Substitutions in a minibinder against thioredoxin

The target is thioredoxin from unclassified Legionellales.

Target sequence: MSKNMTAVNDSNFATEVLQAEVPVLVDFWAEWCGPCKALTPILEDVAALYPNVKFVKLNIDESTSTPAKHGIRAIPTLILFKDGEAKISKTGALTKSQLTSLLDENI

Starting binder sequence: QRRISLREFLRLVRRHFSSYADDKKRRILNRKVELAERYGKDDENVELEIRGFLDLLRKYFSEDVIEEFERRYLQ

Predicted complex (target, then binder):
Amino acid sequence: MSKNMTAVNDSNFATEVLQAEVPVLVDFWAEWCGPCKALTPILEDVAALYPNVKFVKLNIDESTSTPAKHGIRAIPTLILFKDGEAKISKTGALTKSQLTSLLDENI
Amino acid sequence: QRRISLREFLRLVRRHFSSYADDKKRRILNRKVELAERYGKDDENVELEIRGFLDLLRKYFSEDVIEEFERRYLQ
């Protein structure tokens, strides 16, 4: 069963991502980004496989400071945070297998 | 069959849609184009990017304006 992704923004990023007690995978996206929208169902499927990982999305149209602080240069970009620190960053669409490998190697 | 780059697409979007926009819509248009210029990828998925951007524009512009752009630049 797919798991819905929680939206975060500049105002709650620290609380929801940096201060989280579990690893957090952040999807930087925008409504105009076709590849971002194609990635969403993959992320929802994978989220169901990793109940101890928090999956969130940040809309770069609505939040400008967090993408700049984390050096986002293109979307989609996924960043895995653990203990308040960025562990790994991947730009571009990923397959389900690439995403599960990324998580398995970094949680 | 004609392949258009994301950069050229966004340039044409700015030119075409500005004439149909009031000041508020023009500001929104310019913001969205700037973000796509900054964060969009011009790779093998460019047609999906273009389609996604046109779908966004349908929130702000009539279908007639969108169809004219498609006829003029994307056929």

Every structure and effect reported here comes from computation, not measurement.

Would you keep or drop a candidate with lysine in place of the binder's Arg38 and glycine in place of its Phe53? Arg38, in helix 2, grazes target Arg73. Phe53, in helix 3, packs against target Trp32 and shares a backbone hydrogen bond with it.

Prediction: Drop it; binding suffers, and no reliable placement emerges. Glycine removes a packing ring and tends to destabilize helices, making it the likelier cause.

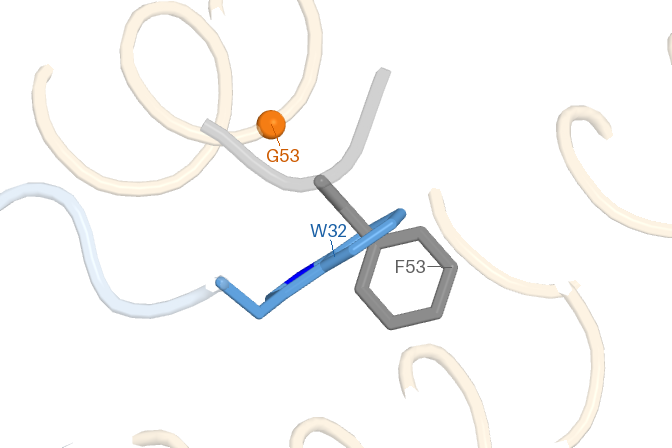
Glycine in place of Phe53 beside target Trp32, with old side chains gray, new ones orange and target residues blue throughout the close-ups. These views use one predicted model apiece and draw its polar contacts as dashes; a bond that most other predictions lack is treated as absent in the text.

Is it worth putting glutamine in place of Leu35, asparagine in place of Ala36 and phenylalanine in place of Leu48? In helix 2, Leu35 touches target Trp32, Ile60 and Asp61, and Ala36 touches Trp32. Leu48, in helix 3, rests on target Gly34 and Pro35.

Prediction: Probably not; binding falls, and the binder's position is uncertain. All three side chains grow, so crowding is possible.

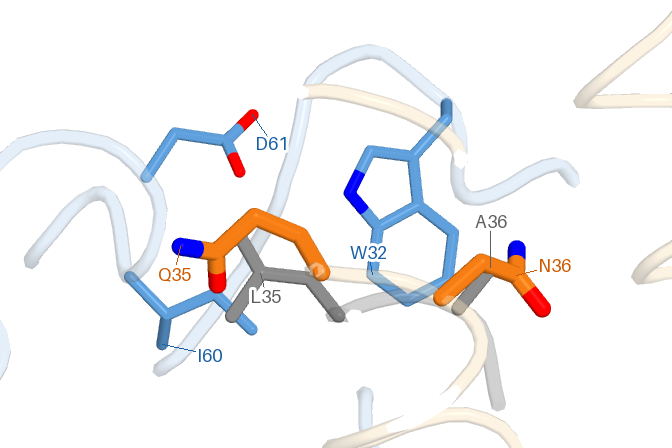
Glutamine in place of Leu35 and asparagine in place of Ala36, with target Trp32, Ile60 and Asp61.

Does histidine in place of Lys32, with arginine in place of Lys59, make a better binder? Lys32 in helix 2 forms a salt bridge with target Asp61, and Lys59 in helix 3 forms one with target Glu31.

Prediction: No, a worse one, without a dependable model of the complex. Arginine keeps the charge, but histidine is shorter and mostly neutral, so it may give up a salt bridge. The starting binder remains the running best.

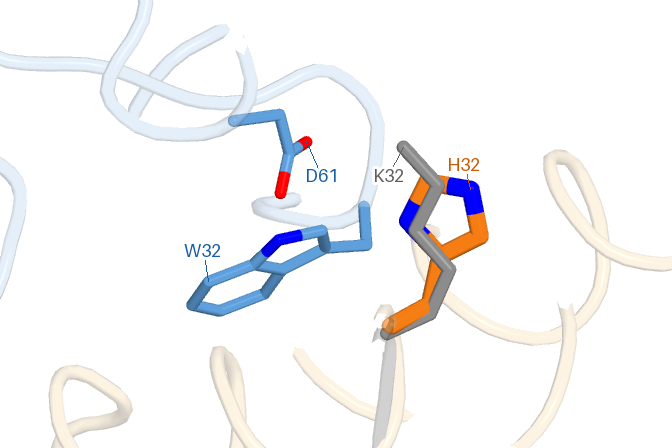
Histidine in place of Lys32, with target Trp32 and Asp61.

Do proline in place of Asp23, tyrosine in place of Asn45 and asparagine in place of Glu49 tighten or loosen the complex? Asp23, in helix 2, has no lasting target contact. Asn45, in a loop, brushes target Pro35, and Glu49, in helix 3, packs against it.

Prediction: They tighten it, and all three enter the running best. Tyr45 lies against target Pro35 and Ala93. Asn49 retains the Pro35 contact and hydrogen bonds to the backbone of target Gly34. Pro23 makes no steady contact, and binder Leu35 loses its packing on target Trp32. The added contacts may explain the gain, but no single substitution can claim it.

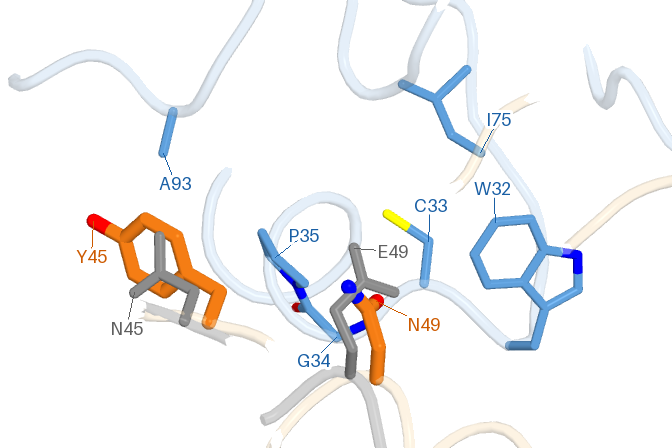
Asparagine in place of Glu49 and tyrosine in place of Asn45, near target Gly34, Pro35 and Ala93.

Can alanine in place of Gly40 be regarded as beneficial? This loop glycine only skims target Trp32.

Prediction: Yes, binding improves, and Ala40 joins the running best. Its methyl group packs against target Trp32, plausibly filling a small gap beside the ring. Binder Lys59 also picks up packing on target Glu31.

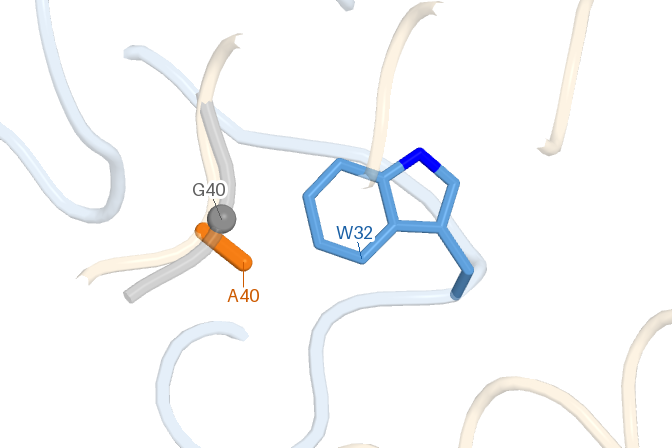
Alanine in place of Gly40, with target Trp32.

Arginine in place of Lys41 and isoleucine in place of Leu48: keep or toss? Lys41, in a loop, touches target Ala74, while Leu48 covers target Gly34 and Pro35.

Prediction: Toss; binding worsens sharply, and the binder finds no convincing position. Isoleucine branches close to the backbone and may fit poorly against the target helix, though arginine could also contribute.

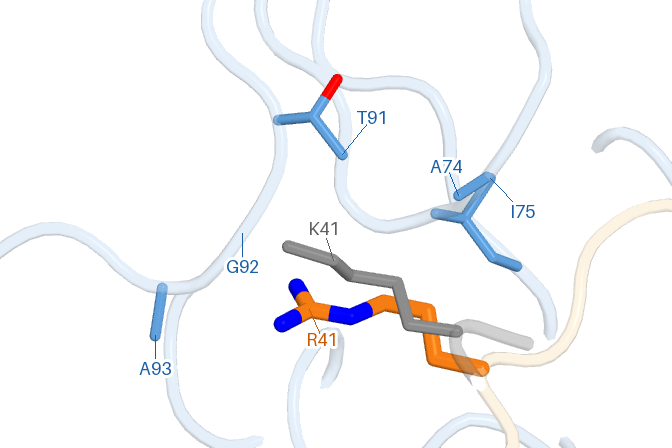
Arginine in place of Lys41, near target Ala74 and Thr91.

Would you keep or drop serine in place of Leu35 with phenylalanine in place of Leu56? Leu35 now touches target Ile60 and Asp61. Leu56, in helix 3, packs against target Glu31 and Trp32.

Prediction: Keep them; binding improves greatly, giving a new running best. Ser35 packs on target Trp32 and hydrogen bonds to both it and Asp61. Phe56 meets the same partners as leucine did. Binder Lys32 gains contact with target Trp32, and binder Tyr45 with target Gly92. A small hydroxyl seems to suit the polar groups on one side and a broad ring the packing on the other, but their shares are unknown.

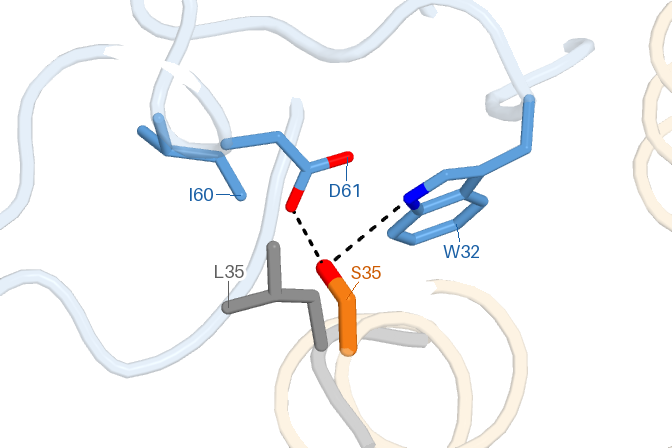
Serine in place of Leu35, with target Trp32, Ile60 and Asp61.

Is it worth putting histidine in place of Arg38, aspartate in place of Leu48 and lysine in place of Gly52? Arg38 grazes target Arg73, and Leu48 packs on target Gly34 and Pro35. Gly52, in helix 3, lightly touches target Glu31, Trp32, Gly34 and Lys37.

Prediction: Probably not; binding drops steeply, with no trustworthy arrangement. Aspartate brings charge to a nonpolar contact, and lysine may lack room where glycine sat.

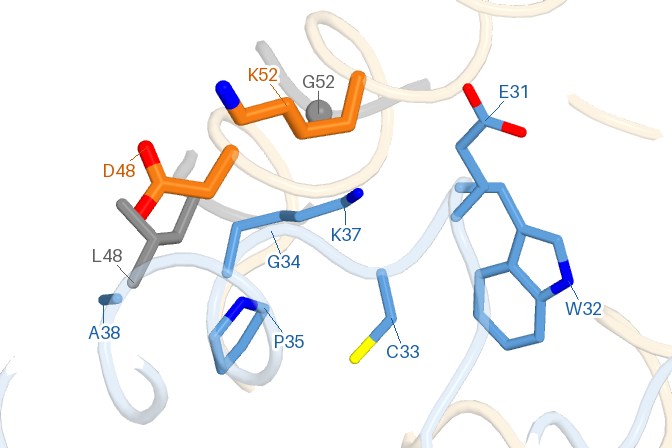
Lysine in place of Gly52 and aspartate in place of Leu48, near target Trp32, Gly34, Pro35 and Lys37.

Do aspartate in place of Glu34, serine in place of Asp43 and asparagine in place of Tyr45 make a better binder? Glu34 in helix 2 and Asp43 in a loop have no steady target partners. Tyr45 packs on target Pro35, Gly92 and Ala93 and hydrogen bonds to the Ala93 backbone.

Prediction: No, a comparable one, so the running best stands. Asp34 and Ser43 also lack steady partners, Asn45 only brushes target Pro35, and binder Asn49 loses its hydrogen bond to target Gly34. Despite its contacts, the tyrosine appears dispensable in this combination.

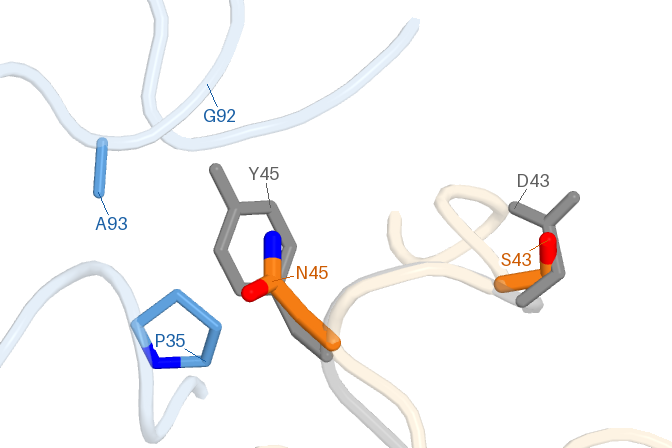
Asparagine in place of Tyr45 and serine in place of Asp43, with target Pro35, Gly92 and Ala93.

Does methionine in place of Phe61 tighten or loosen the complex? This binder loop residue has no sustained contact with the target.

Prediction: It loosens it, so Phe61 stays. Methionine makes no steady contact either. Binder Asn49 loses its hydrogen bond, but that also happened in the previous candidate without apparent cost. The contacts leave this result unexplained.

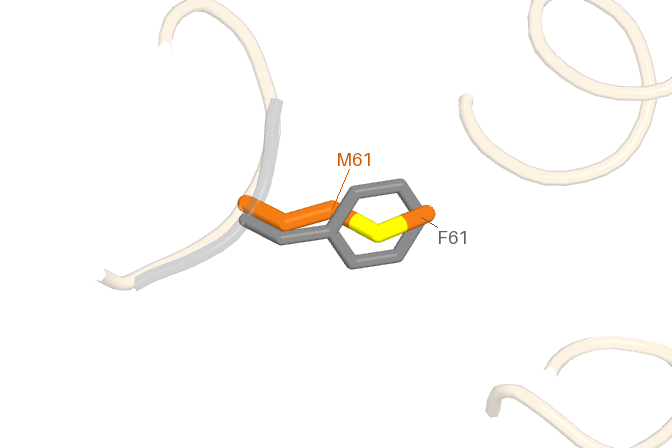
Methionine in place of Phe61, with no target residue near enough to show.

Can valine in place of Ala36, glutamate in place of Gly52 and leucine in place of Lys59 be regarded as beneficial? Ala36 packs on target Trp32, Gly52 skims the target stretch from Glu31 to Lys37, and Lys59 pairs with target Glu31.

Prediction: No, they are strongly detrimental, leaving the binding mode unresolved. Leucine cannot form the salt bridge, and both other substitutions add bulk where space may be scarce.

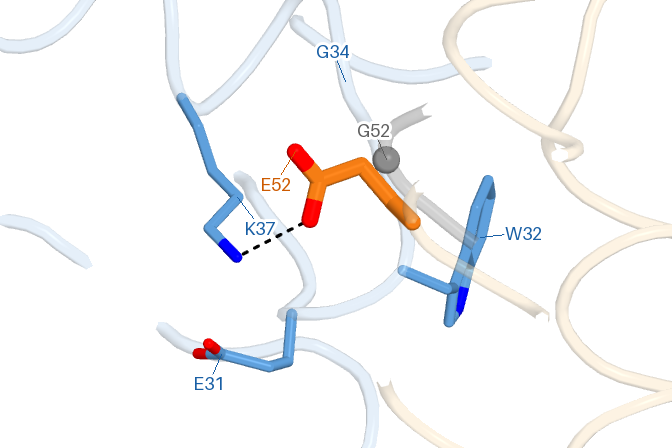
Glutamate in place of Gly52, with target Glu31, Trp32, Gly34 and Lys37.

Methionine in place of Leu48, histidine in place of Phe53 and leucine in place of Phe56: keep or toss? In helix 3, Leu48 meets target Gly34 and Pro35, both phenylalanines meet target Trp32, and Phe56 also touches target Glu31.

Prediction: Toss; binding worsens. Each replacement keeps its packing partners, but His53 lacks the backbone hydrogen bond to target Trp32. The contacts of binder Lys32 with target Trp32 and binder Tyr45 with target Gly92 also disappear. Smaller side chains may cradle the tryptophan less well.

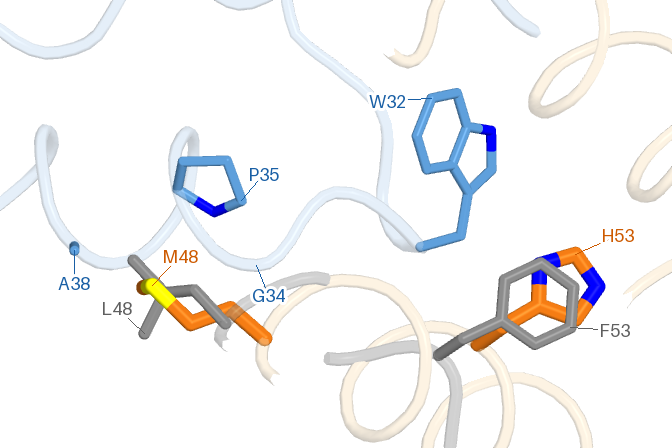
Methionine in place of Leu48 and histidine in place of Phe53, near target Trp32, Gly34 and Pro35.

Would you keep or drop leucine in place of Tyr39, proline in place of Lys41 and glutamate in place of Asp55? Tyr39, in helix 2, packs on target Trp32, Ile60 and the loop from Ile72 to Ile75, with a backbone hydrogen bond to Ile75. Lys41 now just brushes target Thr91, and Asp55, in helix 3, brushes target Lys37.

Prediction: Drop them; binding suffers badly. Leu39 holds the backbone bond but loses the packing on target Ile75. Pro41 has no steady partner, and Glu55 still only grazes target Lys37. Binder Ser35 loses its hydrogen bond to target Trp32, and binder Tyr45 leaves target Gly92. Leucine may underfill the tyrosine's site, or proline may distort the loop.

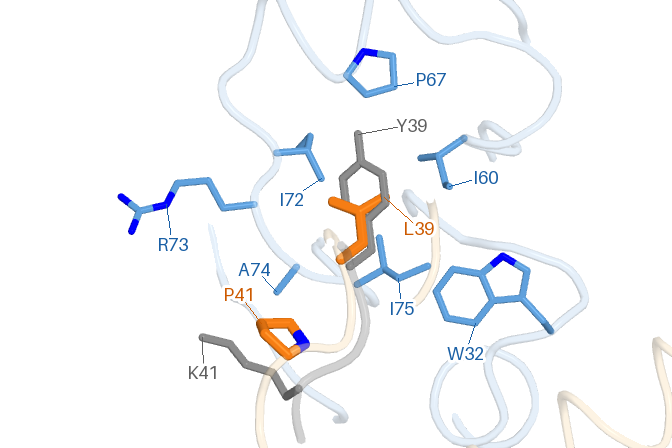
Leucine in place of Tyr39 and proline in place of Lys41, near target Trp32, Ile60 and Ile72 through Ile75.

Is it worth putting phenylalanine in place of Ser35 and leucine in place of Tyr39? Ser35 hydrogen bonds to target Trp32 and Asp61, while Tyr39 spans target Trp32, Ile60 and the Ile72 to Ile75 loop.

Prediction: Probably not; binding falls heavily, and no credible complex results. Phenylalanine lacks serine's hydroxyl and may crowd that spot, while leucine again removes the tyrosine ring.

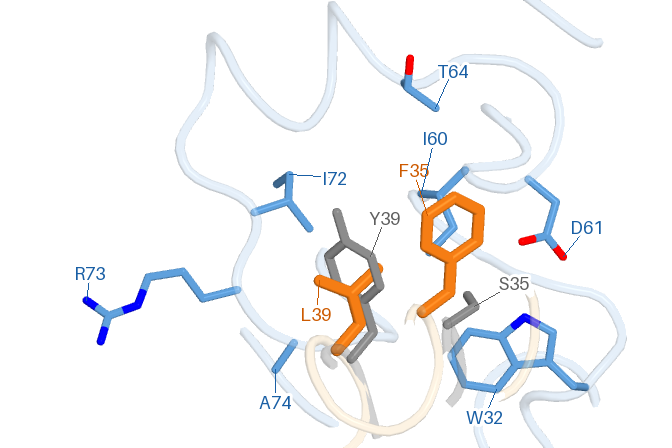
Leucine in place of Tyr39 and phenylalanine in place of Ser35, near target Trp32, Ile60 and Asp61.

Does alanine in place of Tyr39, with isoleucine in place of Phe56, make a better binder? Both rings touch target Trp32, with Tyr39 also lining the target's Ile72 to Ile75 loop and Phe56 meeting its Glu31.

Prediction: No, a far worse one, whose placement is uncertain. Removing both rings probably strips away too much packing surface.

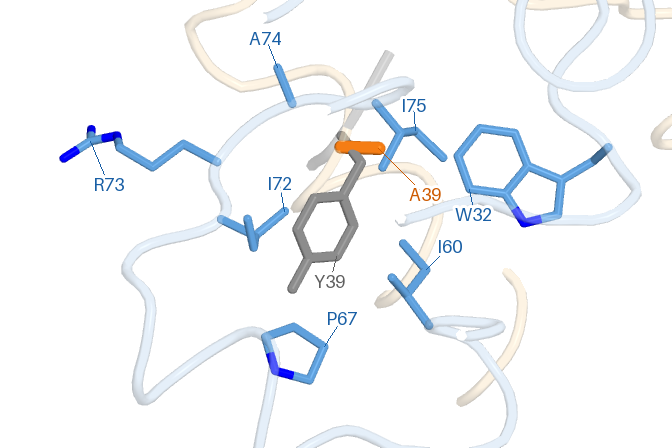
Alanine in place of Tyr39, near target Trp32, Ile60 and Ile72 through Ile75.

Does glutamine in place of Phe56 tighten or loosen the complex? The phenylalanine lies against target Glu31 and Trp32.

Prediction: It loosens it greatly. Gln56 touches the same residues, but binder Lys32 loses its packing on target Trp32 and its salt bridge to target Asp61, and binder Tyr45 leaves target Gly92. This lone substitution shows that position 56 matters in the model; a flat, nonpolar ring probably seats the whole binder better than a flexible amide.

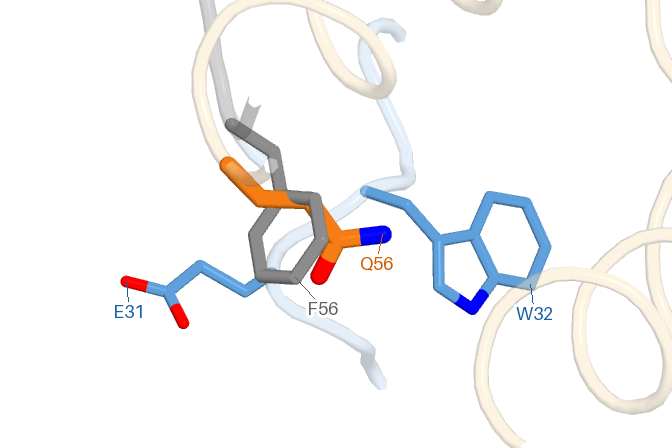
Glutamine in place of Phe56, with target Glu31 and Trp32.

Can glutamate in place of Lys41 be regarded as beneficial? This loop lysine makes only glancing contact with target Thr91.

Prediction: No, it is inconsequential, and the running best keeps lysine. Glu41 has no steady partner, which suggests that charge matters little here.

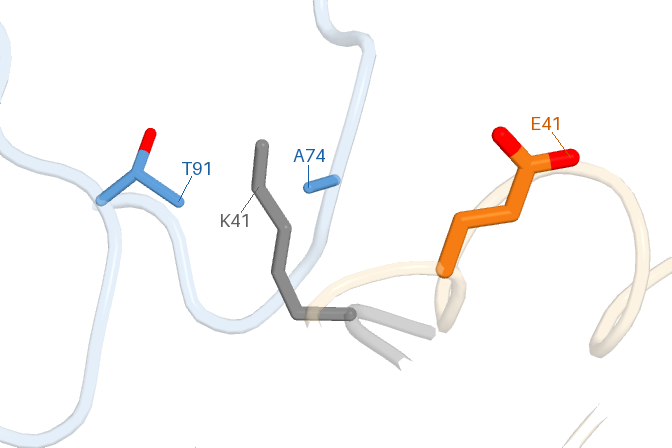
Glutamate in place of Lys41, with target Ala74 and Thr91.

The best design overall is the candidate that introduced Ser35 and Phe56, also carrying Pro23, Ala40, Tyr45 and Asn49. It is predicted to bind far better than the starting binder, with a confidently modelled interface.

Final binder sequence: QRRISLREFLRLVRRHFSSYADPKKRRILNRKVESAERYAKDDEYVELNIRGFLDFLRKYFSEDVIEEFERRYLQ

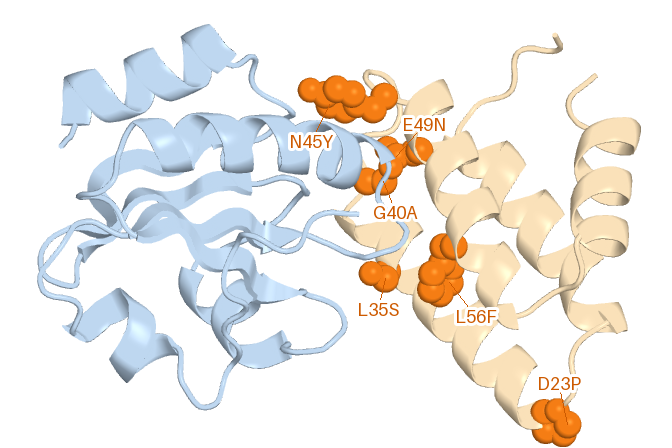
The final complex, with the target pale blue, the binder pale orange and side chains that differ from the start as orange spheres.

The predictions favor a binder that surrounds target Trp32 with aromatic rings at positions 39, 53 and 56 and small side chains at 35, 36 and 40. Tyr39 also reaches the target's Ile72 to Ile75 loop, and Ser35 supplies hydrogen bonds to target Trp32 and Asp61. Lysines at binder positions 32 and 59 complement target Asp61 and Glu31, while binder Leu48 and Asn49 cover target Gly34 and Pro35. Ala40 and Phe56 have support from single substitutions; the other interface preferences are inferred from combinations.

Binder positions 41 and 45 look more forgiving. The predictions argue against giving up the rings around target Trp32, adding bulk at binder positions 36 or 52, putting charge at 48, or removing either salt bridge. They also favor retaining binder Phe61, although it has no steady contact with the target.